# An antibody Fv against an Alteromonas carrier domain

The site on this Carrier domain-containing protein from Alteromonas mixes nonpolar helical surface with charged side chains and the exposed backbone of loops. A binder must cover the nonpolar parts without burying polar groups that have no partner. No experiment enters this account: the structures and all effects on binding are computational predictions.

Target sequence: MSLNVLELLKSTIGQVKGEDFSDTPTSSPLDLDSINRITLIAEMENVFNINISDMDIEPETFESIDSLSSFVKGVIK

Starting Fv: VH: QVQLKESGPGILQPSQTLSLTCSFSGFSLETDVWLVSWIRQPSGKGLEWLAHIYSDDIKAYNPSLKSRLKISKDTSNNQVFLKITSVDTADTATYYCVQEDEDYWGQGTSVTVSS VL: DIVLTQSPGSLAVSLGQRATISCRASESGSEILSKFMHWYQQKPGQPPKLLIYRVSNLDSGIPDRFSGSGSRTDFTLTINPVEADDVATYYCQQQQVLSMTFGAGTKLEIK

Predicted structure:
Amino acid sequence: MSLNVLELLKSTIGQVKGEDFSDTPTSSPLDLDSINRITLIAEMENVFNINISDMDIEPETFESIDSLSSFVKGVIK
Amino acid sequence: QVQLKESGPGILQPSQTLSLTCSFSGFSLETDVWLVSWIRQPSGKGLEWLAHIYSDDIKAYNPSLKSRLKISKDTSNNQVFLKITSVDTADTATYYCVQEDEDYWGQGTSVTVSS
Amino acid sequence: DIVLTQSPGSLAVSLGQRATISCRASESGSEILSKFMHWYQQKPGQPPKLLIYRVSNLDSGIPDRFSGSGSRTDFTLTINPVEADDVATYYCQQQQVLSMTFGAGTKLEIK
Repeated sequence: MSLNVLELLKSTIGQVKGEDFSDTPTSSPLDLDSINRITLIAEMENVFNINISDMDIEPETFESIDSLSSFVKGVIK
Repeated sequence: QVQLKESGPGILQPSQTLSLTCSFSGFSLETDVWLVSWIRQPSGKGLEWLAHIYSDDIKAYNPSLKSRLKISKDTSNNQVFLKITSVDTADTATYYCVQEDEDYWGQGTSVTVSS
Repeated sequence: DIVLTQSPGSLAVSLGQRATISCRASESGSEILSKFMHWYQQKPGQPPKLLIYRVSNLDSGIPDRFSGSGSRTDFTLTINPVEADDVATYYCQQQQVLSMTFGAGTKLEIK
């Protein structure tokens, strides 16, 4: 049972939206509102131990689990 | 059936570089998502995580050993590698590779750094 | 950096009794990350085997006399009732994306 960026991100999005994303296709639209996005940014900083709140993050980043995963992997690397 | 097999030199001298190979069968490292770790255990002692590598090449190292460790992969040959430089007797242990997604462990390879 | 402190270091329990093993993390970091605590069993001469993943989930084939609980920094493995086959060393593990930590282990013996 491994923890990777994708699994941790599903858990984080699930906490923010109050839903279970374990079986959600990673390309599916997330439909995050602006409050969700602000909350998600804060939770991602805490969970991944990264600093992204000062970044100018493109809206497309929040479209799916895939786009968020690619973004986080780019910051970690 | 998934199997992991560690291979290494068995016995080294102090100051040499320990090179370890983990070879997979029944599982392809060319898949999109996996995590492989190296963990060691000195005889009669506890487990110590050394390093791990993700399929997308994100790498992490035990901070107390980081300057001496290098993890890498060769997915086309179904192998993951660990190098430990400047070994001493404290590096004597059984070394395991682990496929973390399904909790597959190799049987371990014994490494002795003789004085 | 998270340090896991297991207690006791060893214990001896009579057959049929309850064994309780504690694992304490030096910090919680995040509620989500605290859920990535696992328990392993290692018998002499064998590699470790996963018992419980994500605090309380039994791995496939593990008998239900093993159970896990806890949250934040305090986690417990319970074996009830203890059987002879349970003689082993037990390790807690905390997993993060860029790190992994084991407790020092707890040796279980039958008295």

Numbering is sequential along each chain and follows no antibody convention. Binder residues are marked heavy or light. Each round mutates the best design so far, the incumbent, and is compared with it.

## The margins of the site

Round 1 makes light S30A, at a CDR1 serine that only grazes target Asn46 and Val47. The mutation is predicted to weaken binding. The variant cannot be placed reliably, and such slight original contacts do not explain the loss, although the hydroxyl may help shape or hydrate the loop.

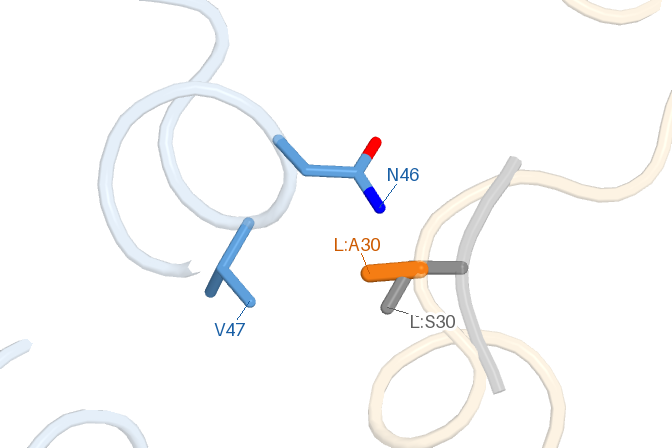
Light S30A near target Asn46 and Val47, with the old side chain gray, the new one orange and target residues blue. Dashes in these pictures mark polar contacts in a single prediction; the text counts only contacts that most of the models share.

Round 2 combines heavy D56Q + light Q95I. Heavy Asp56 forms a salt bridge with target Lys73 and a backbone hydrogen bond to target Lys77, while light Gln95 rests against target Ser2 and Leu3. Predicted binding weakens, and the binding geometry becomes uncertain. Losing the charge that pairs with the lysine is a plausible cause, but the two mutations cannot be separated.

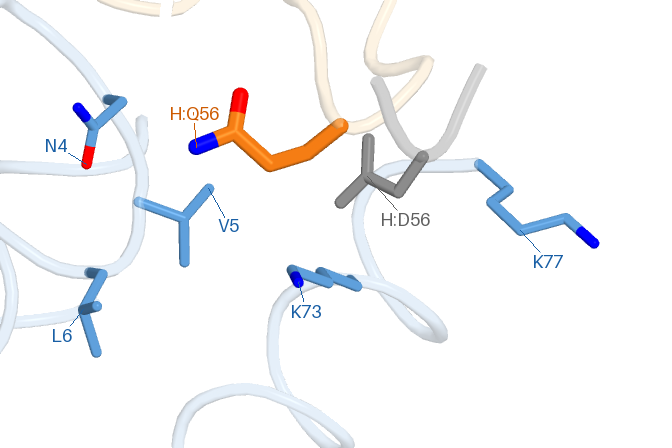
Heavy D56Q with target Asn4, Val5, Lys73 and Lys77.

In round 3, light V97T + L98A alters two CDR3 residues, which touch target Leu3 and Ile76 respectively. Together they are predicted to weaken binding, and no dependable arrangement emerges. Both reduce hydrophobic surface opposite nonpolar side chains, so either could be responsible.

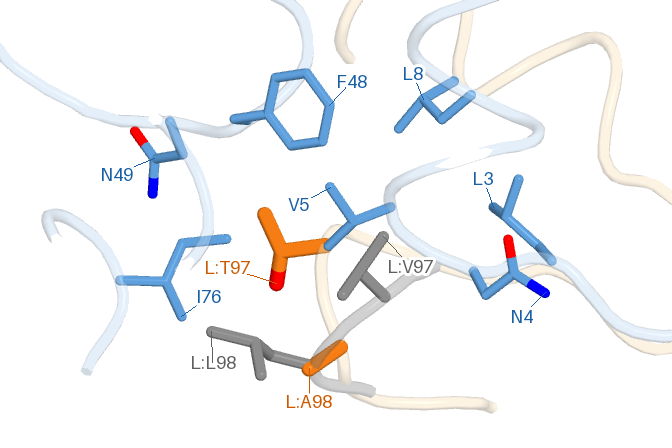
Light V97T + L98A, laid onto the earlier design's pose, with target Leu3, Phe48 and Ile76.

## The two ends of the target chain

Round 4 introduces heavy D101L in CDR3, where the aspartate contacts and hydrogen-bonds to target Ser2. Weaker binding is predicted, with the complex poorly defined. Leucine has no side-chain acceptor, which probably makes it a poor neighbor for the serine.

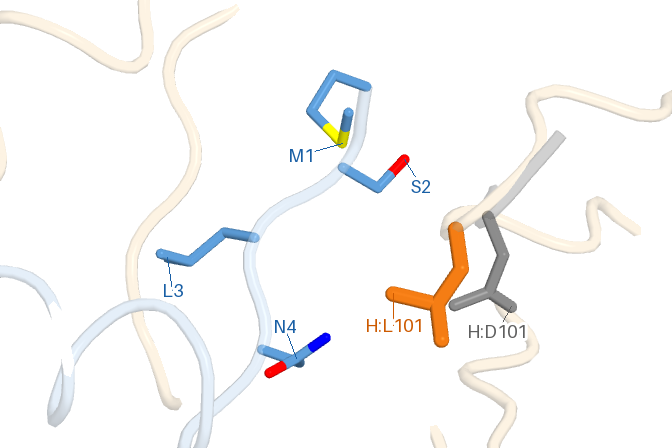
Heavy D101L beside target Met1 through Asn4.

Heavy I58V, in round 5, shortens a side chain lying against target Lys73 and Lys77. This is predicted to weaken binding and leaves the placement in doubt. Lysines have long hydrocarbon stems, and valine may be too short to cover them as isoleucine does.

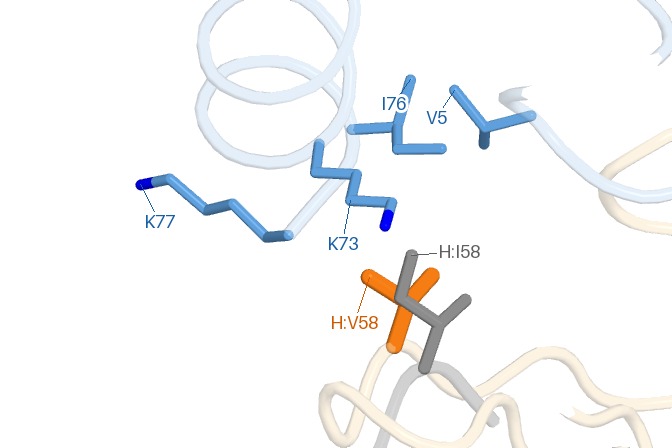
Heavy I58V with target Lys73, Ile76 and Lys77.

Round 6 applies light F36V to a ring that touches target Leu3. The calculation predicts weaker binding and gives no trustworthy complex. The much smaller valine likely leaves a gap beside the leucine.

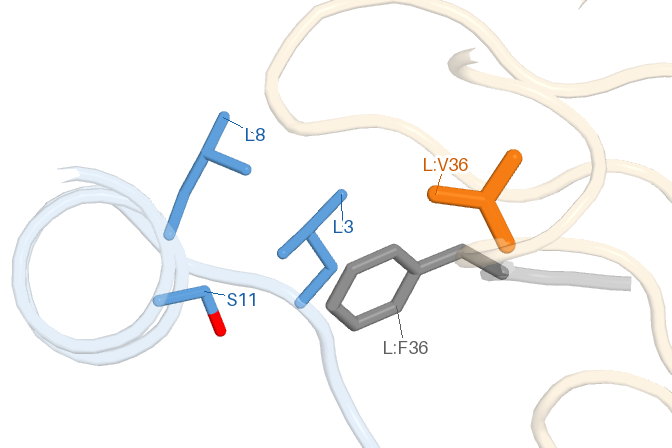
Light F36V, laid onto the earlier design's pose, with target Leu3, Leu8 and Ser11.

Round 7 returns to the hydrogen-bonding partner of target Ser2 with heavy D101W. Binding is predicted to weaken, and the new contacts cannot be assigned with confidence. Tryptophan removes the carboxylate and may also crowd the target's N-terminus.

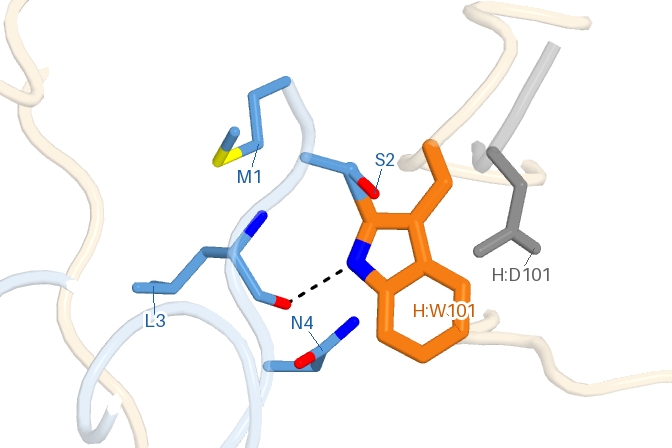
Heavy D101W beside target Met1 through Asn4.

In round 8, heavy D101S puts a small polar residue in place of the same aspartate facing target Ser2. It too is predicted to weaken binding, without a settled geometry. Since leucine, tryptophan and serine all fall short, the position seems to need the charge or reach of the carboxylate, and polarity alone appears insufficient.

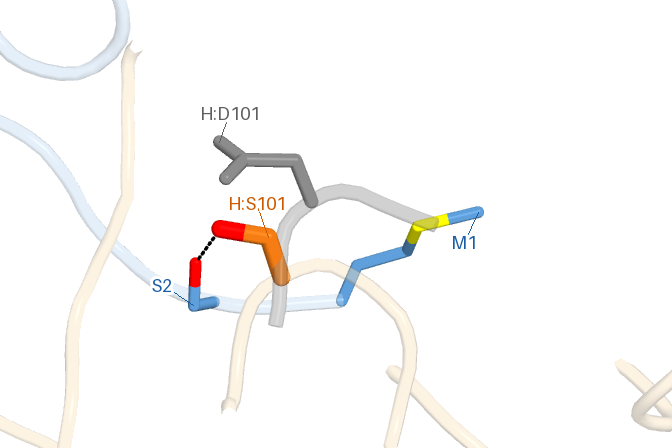
Heavy D101S beside target Met1 and Ser2.

Round 9 makes heavy D56G, removing the side chain that pairs with target Lys73. The prediction is weaker binding and an unreliable placement. This single mutation supports a role for the salt bridge, though glycine could also loosen the loop. The starting design remains the incumbent.

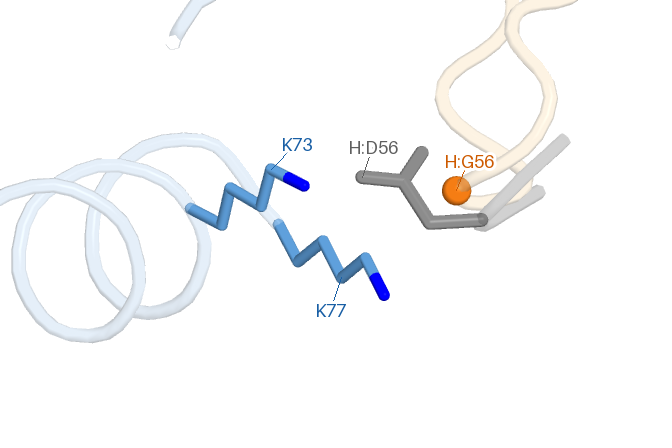
Heavy D56G, laid onto the earlier design's pose, with target Lys73 and Lys77.

## The helical face and the N-terminal segment

Round 10 tests light G29R, at a glycine in marginal contact with target Asn46. The mutation is predicted to strengthen binding and is carried forward. Light Arg29 hydrogen-bonds to the backbone of target Asn46 and lies against target Asn49, and light Ser30 gains a hydrogen bond to target Glu43. Heavy Glu100 loses its backbone bond to target Met1 and its contact with target Ser2. A long donor side chain probably suits this edge because it can reach a carbonyl exposed near the helix end.

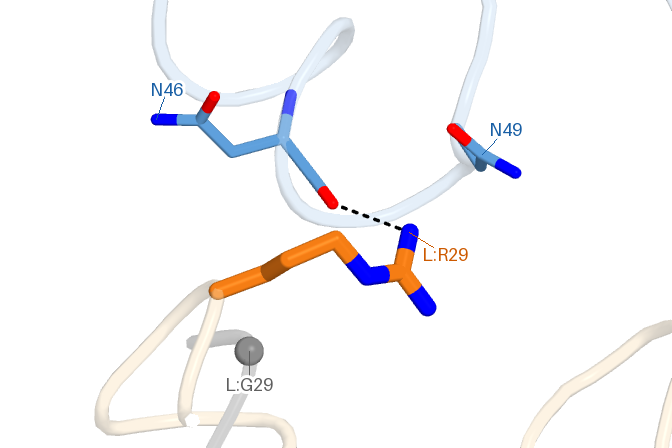
Light G29R with target Asn46 and Asn49.

Round 11 pairs heavy Y54H + light F36M. Heavy Tyr54 touches target Leu3 and Asn4 and hydrogen-bonds to the leucine's backbone, while light Phe36 meets the same leucine. The pair is predicted to weaken binding. The histidine retains only the contact with target Leu3, and the methionine touches target Met1 and Leu3. The hydrogen bonds from light Arg29 and Ser30 also disappear. New contacts elsewhere apparently fail to compensate, and neither mutation can be singled out.

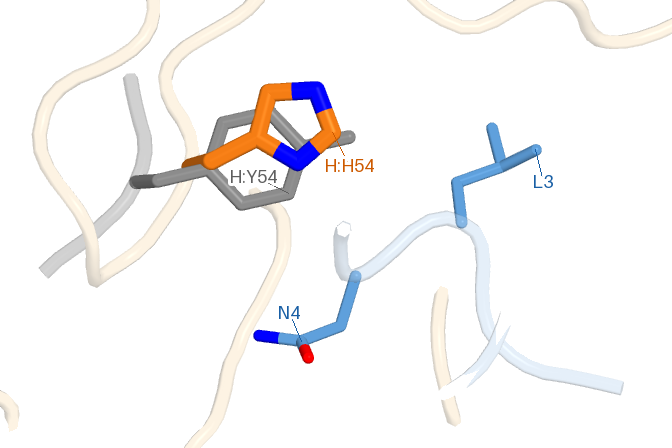
Heavy Y54H with target Leu3 and Asn4.

Heavy L35W, in round 12, enlarges a CDR1 residue that rests on target Ser2. Predicted binding is essentially unchanged, so the incumbent stays. The tryptophan hydrogen-bonds to the backbone of target Met1 and contacts target Leu3, and light Phe36 reaches target Leu8. However, heavy Asp101 and light Ser30 lose their hydrogen bonds, and light Gln95 leaves target Leu3. Gains and losses seem to cancel.

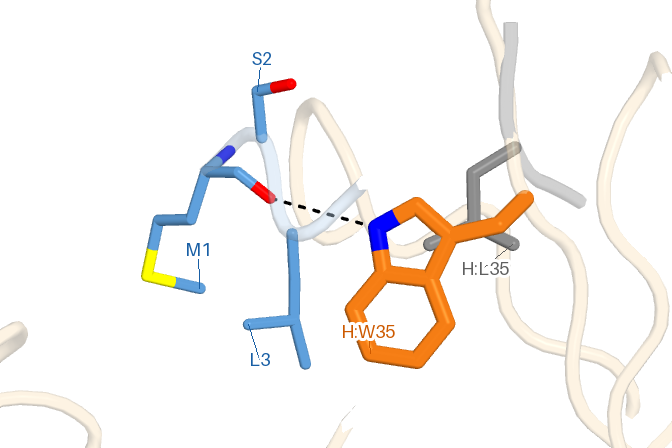
Heavy L35W with target Met1, Ser2 and Leu3.

Round 13 makes light I32T, where the isoleucine lies across target Ser11, Thr12, Gln15 and Val47. The model predicts weaker binding. Threonine keeps the contact with target Ser11 and hydrogen-bonds to target Gln15, but gives up target Thr12 and Val47. Light Arg29 and Ser30 lose their hydrogen bonds as well. The isoleucine probably seats the whole loop between the helices, a role that the added polar bonds do not fill.

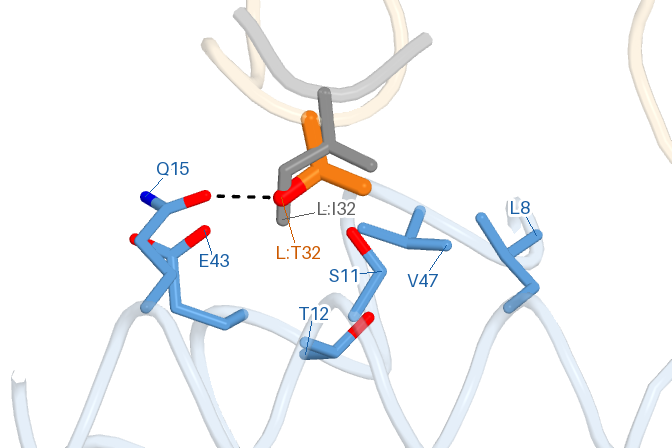
Light I32T with target Ser11, Thr12, Gln15 and Val47.

Round 14 combines heavy L35W + light V97L. In the incumbent, heavy Leu35 touches target Ser2, and light Val97 touches target Leu3, Asn4 and Phe48. The combination is predicted to strengthen binding, and both mutations are kept. Heavy Trp35 again bonds to the backbone of target Met1 and meets target Leu3, while light Leu97 contacts target Asn4, Val5, Leu8 and Phe48. Light Phe36 gains target Leu8, and light Arg54 bonds to the backbone of target Ser2. Heavy Tyr54 loses its hydrogen bond, and heavy Ile58 leaves target Lys77.

Because the tryptophan alone is neutral, the likely source of the gain is the leucine's longer reach into this nonpolar patch. Light V97L is not tested alone, so it may depend on the tryptophan.

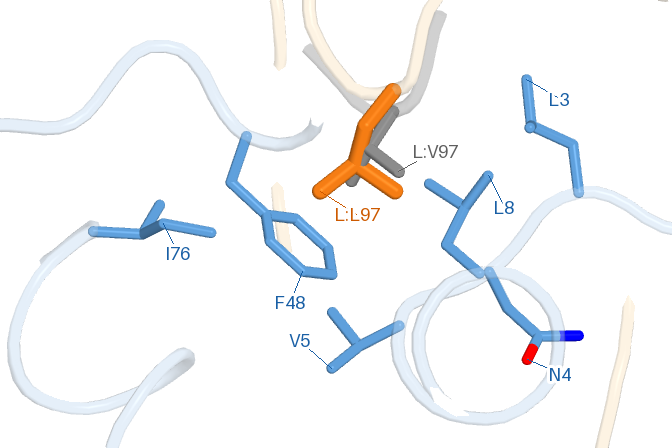
Light V97L with target Asn4, Val5, Leu8 and Phe48.

## The CDR1 loops and their neighbors

Round 15 introduces light S30Y at the serine that now hydrogen-bonds to target Glu43. It is predicted to weaken binding sharply, and no credible complex results. The ring may be too bulky for this spot. Taken with the alanine variant, the result suggests a need for a residue that is both small and polar.

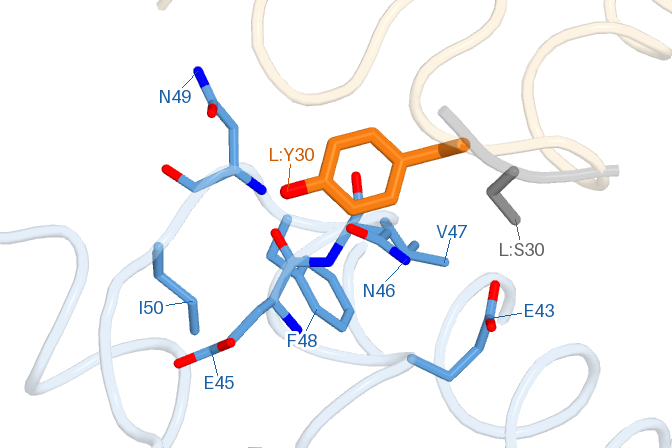
Light S30Y, laid onto the earlier design's pose, with target Glu43, Asn46 and Val47.

In round 16, heavy V33Q + D56W replaces a valine that brushes target Asn4 and the aspartate paired with target Lys73. A large weakening of binding is predicted. The glutamine hydrogen-bonds to target Asn4, and the tryptophan lies against target Asn4, Val5 and Lys73. The salt bridge is gone, as are the light Leu50 contact with target Met1 and the light Arg54 bond to target Ser2. Loss of the charge pair fits the other heavy Asp56 variants, but the glutamine may share the blame.

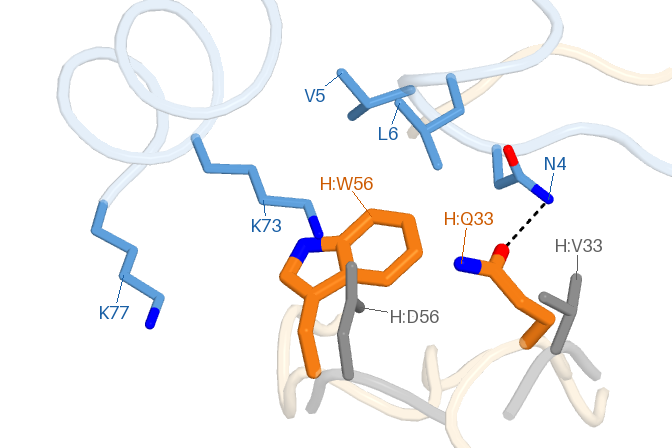
Heavy V33Q + D56W with target Asn4, Val5 and Lys73.

Round 17 makes light F36Y, adding a hydroxyl to the ring that covers target Leu3 and Leu8. This is predicted to strengthen binding, and the variant becomes the incumbent. Tyrosine keeps the same partners, while heavy Ile58 regains target Lys77. No hydrogen bond from the hydroxyl to the target appears, so the contacts do not readily explain the gain.

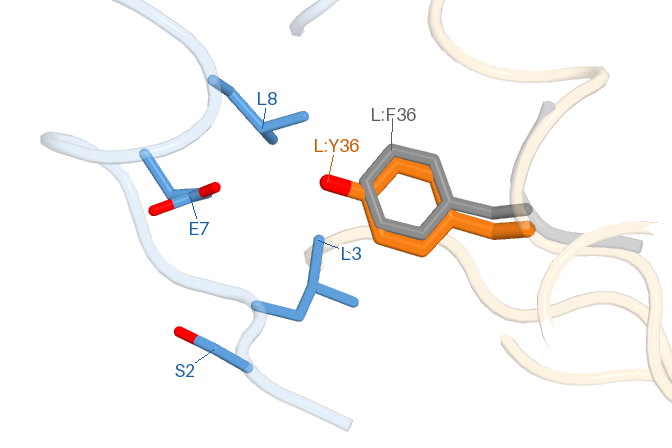
Light F36Y with target Ser2, Leu3, Glu7 and Leu8.

Round 18 tests heavy V33D, at the valine just within reach of target Asn4. Predicted binding weakens greatly. The aspartate makes the same faint contact, which leaves the loss unexplained. An unpaired charge or a disturbed loop is possible, and either may also bear on how poorly polar residues fare here, although the glutamine is never tested alone.

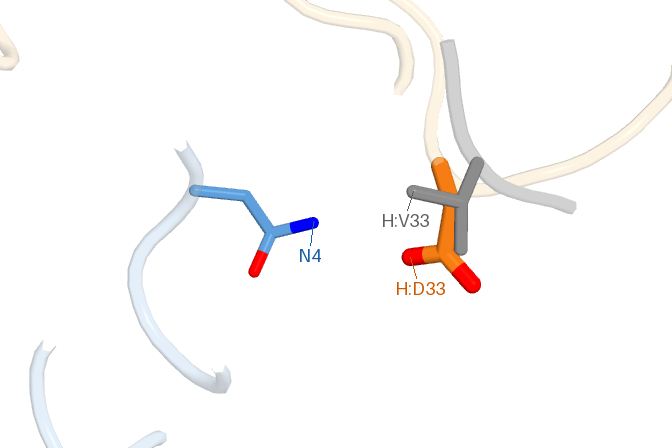
Heavy V33D near target Asn4.

## The resulting design

The best design is that of round 17, carrying heavy L35W and light G29R + F36Y + V97L. It is predicted to bind far more strongly than the starting Fv, and its interface is modelled with confidence.

Final Fv: VH: QVQLKESGPGILQPSQTLSLTCSFSGFSLETDVWWVSWIRQPSGKGLEWLAHIYSDDIKAYNPSLKSRLKISKDTSNNQVFLKITSVDTADTATYYCVQEDEDYWGQGTSVTVSS VL: DIVLTQSPGSLAVSLGQRATISCRASESRSEILSKYMHWYQQKPGQPPKLLIYRVSNLDSGIPDRFSGSGSRTDFTLTINPVEADDVATYYCQQQQLLSMTFGAGTKLEIK

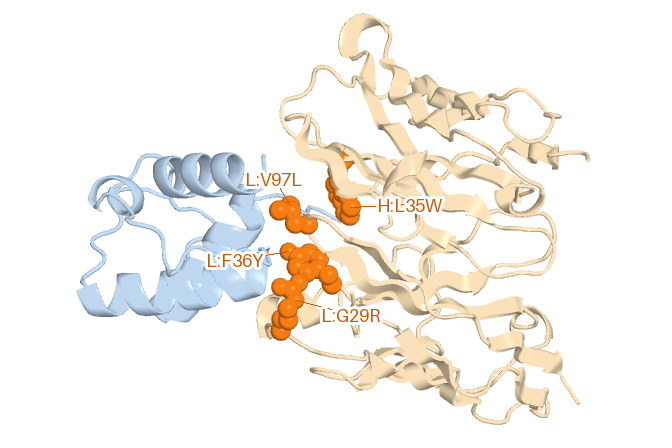
The whole final complex, with the target pale blue, the binder pale orange and side chains that differ from the start as orange spheres.

## What the target wants from a binder

The predictions favor substantial nonpolar cover over the target's N-terminal segment and adjoining helices. This means an aromatic ring at light position 36, with tyrosine preferred, over target Leu3 and Leu8. It also means light Leu97 against target Val5, Leu8 and Phe48, accompanied by heavy Trp35 at target Met1 and Leu3. Light Ile32 spans the helices, light Leu98 meets target Ile76, and heavy Ile58 lies along target Lys77.

Around this core, they favor specific polar partners: heavy Asp56 for target Lys73, heavy Asp101 beside the target's N-terminus, light Arg29 for the backbone of target Asn46, and a small polar light Ser30 near target Glu43.

They disfavor shrinking the hydrophobic contacts, removing either aspartate, adding bulk at light position 30, or placing an acid at heavy position 33. An extra hydrogen bond is not by itself expected to help when it costs nonpolar packing or a salt bridge.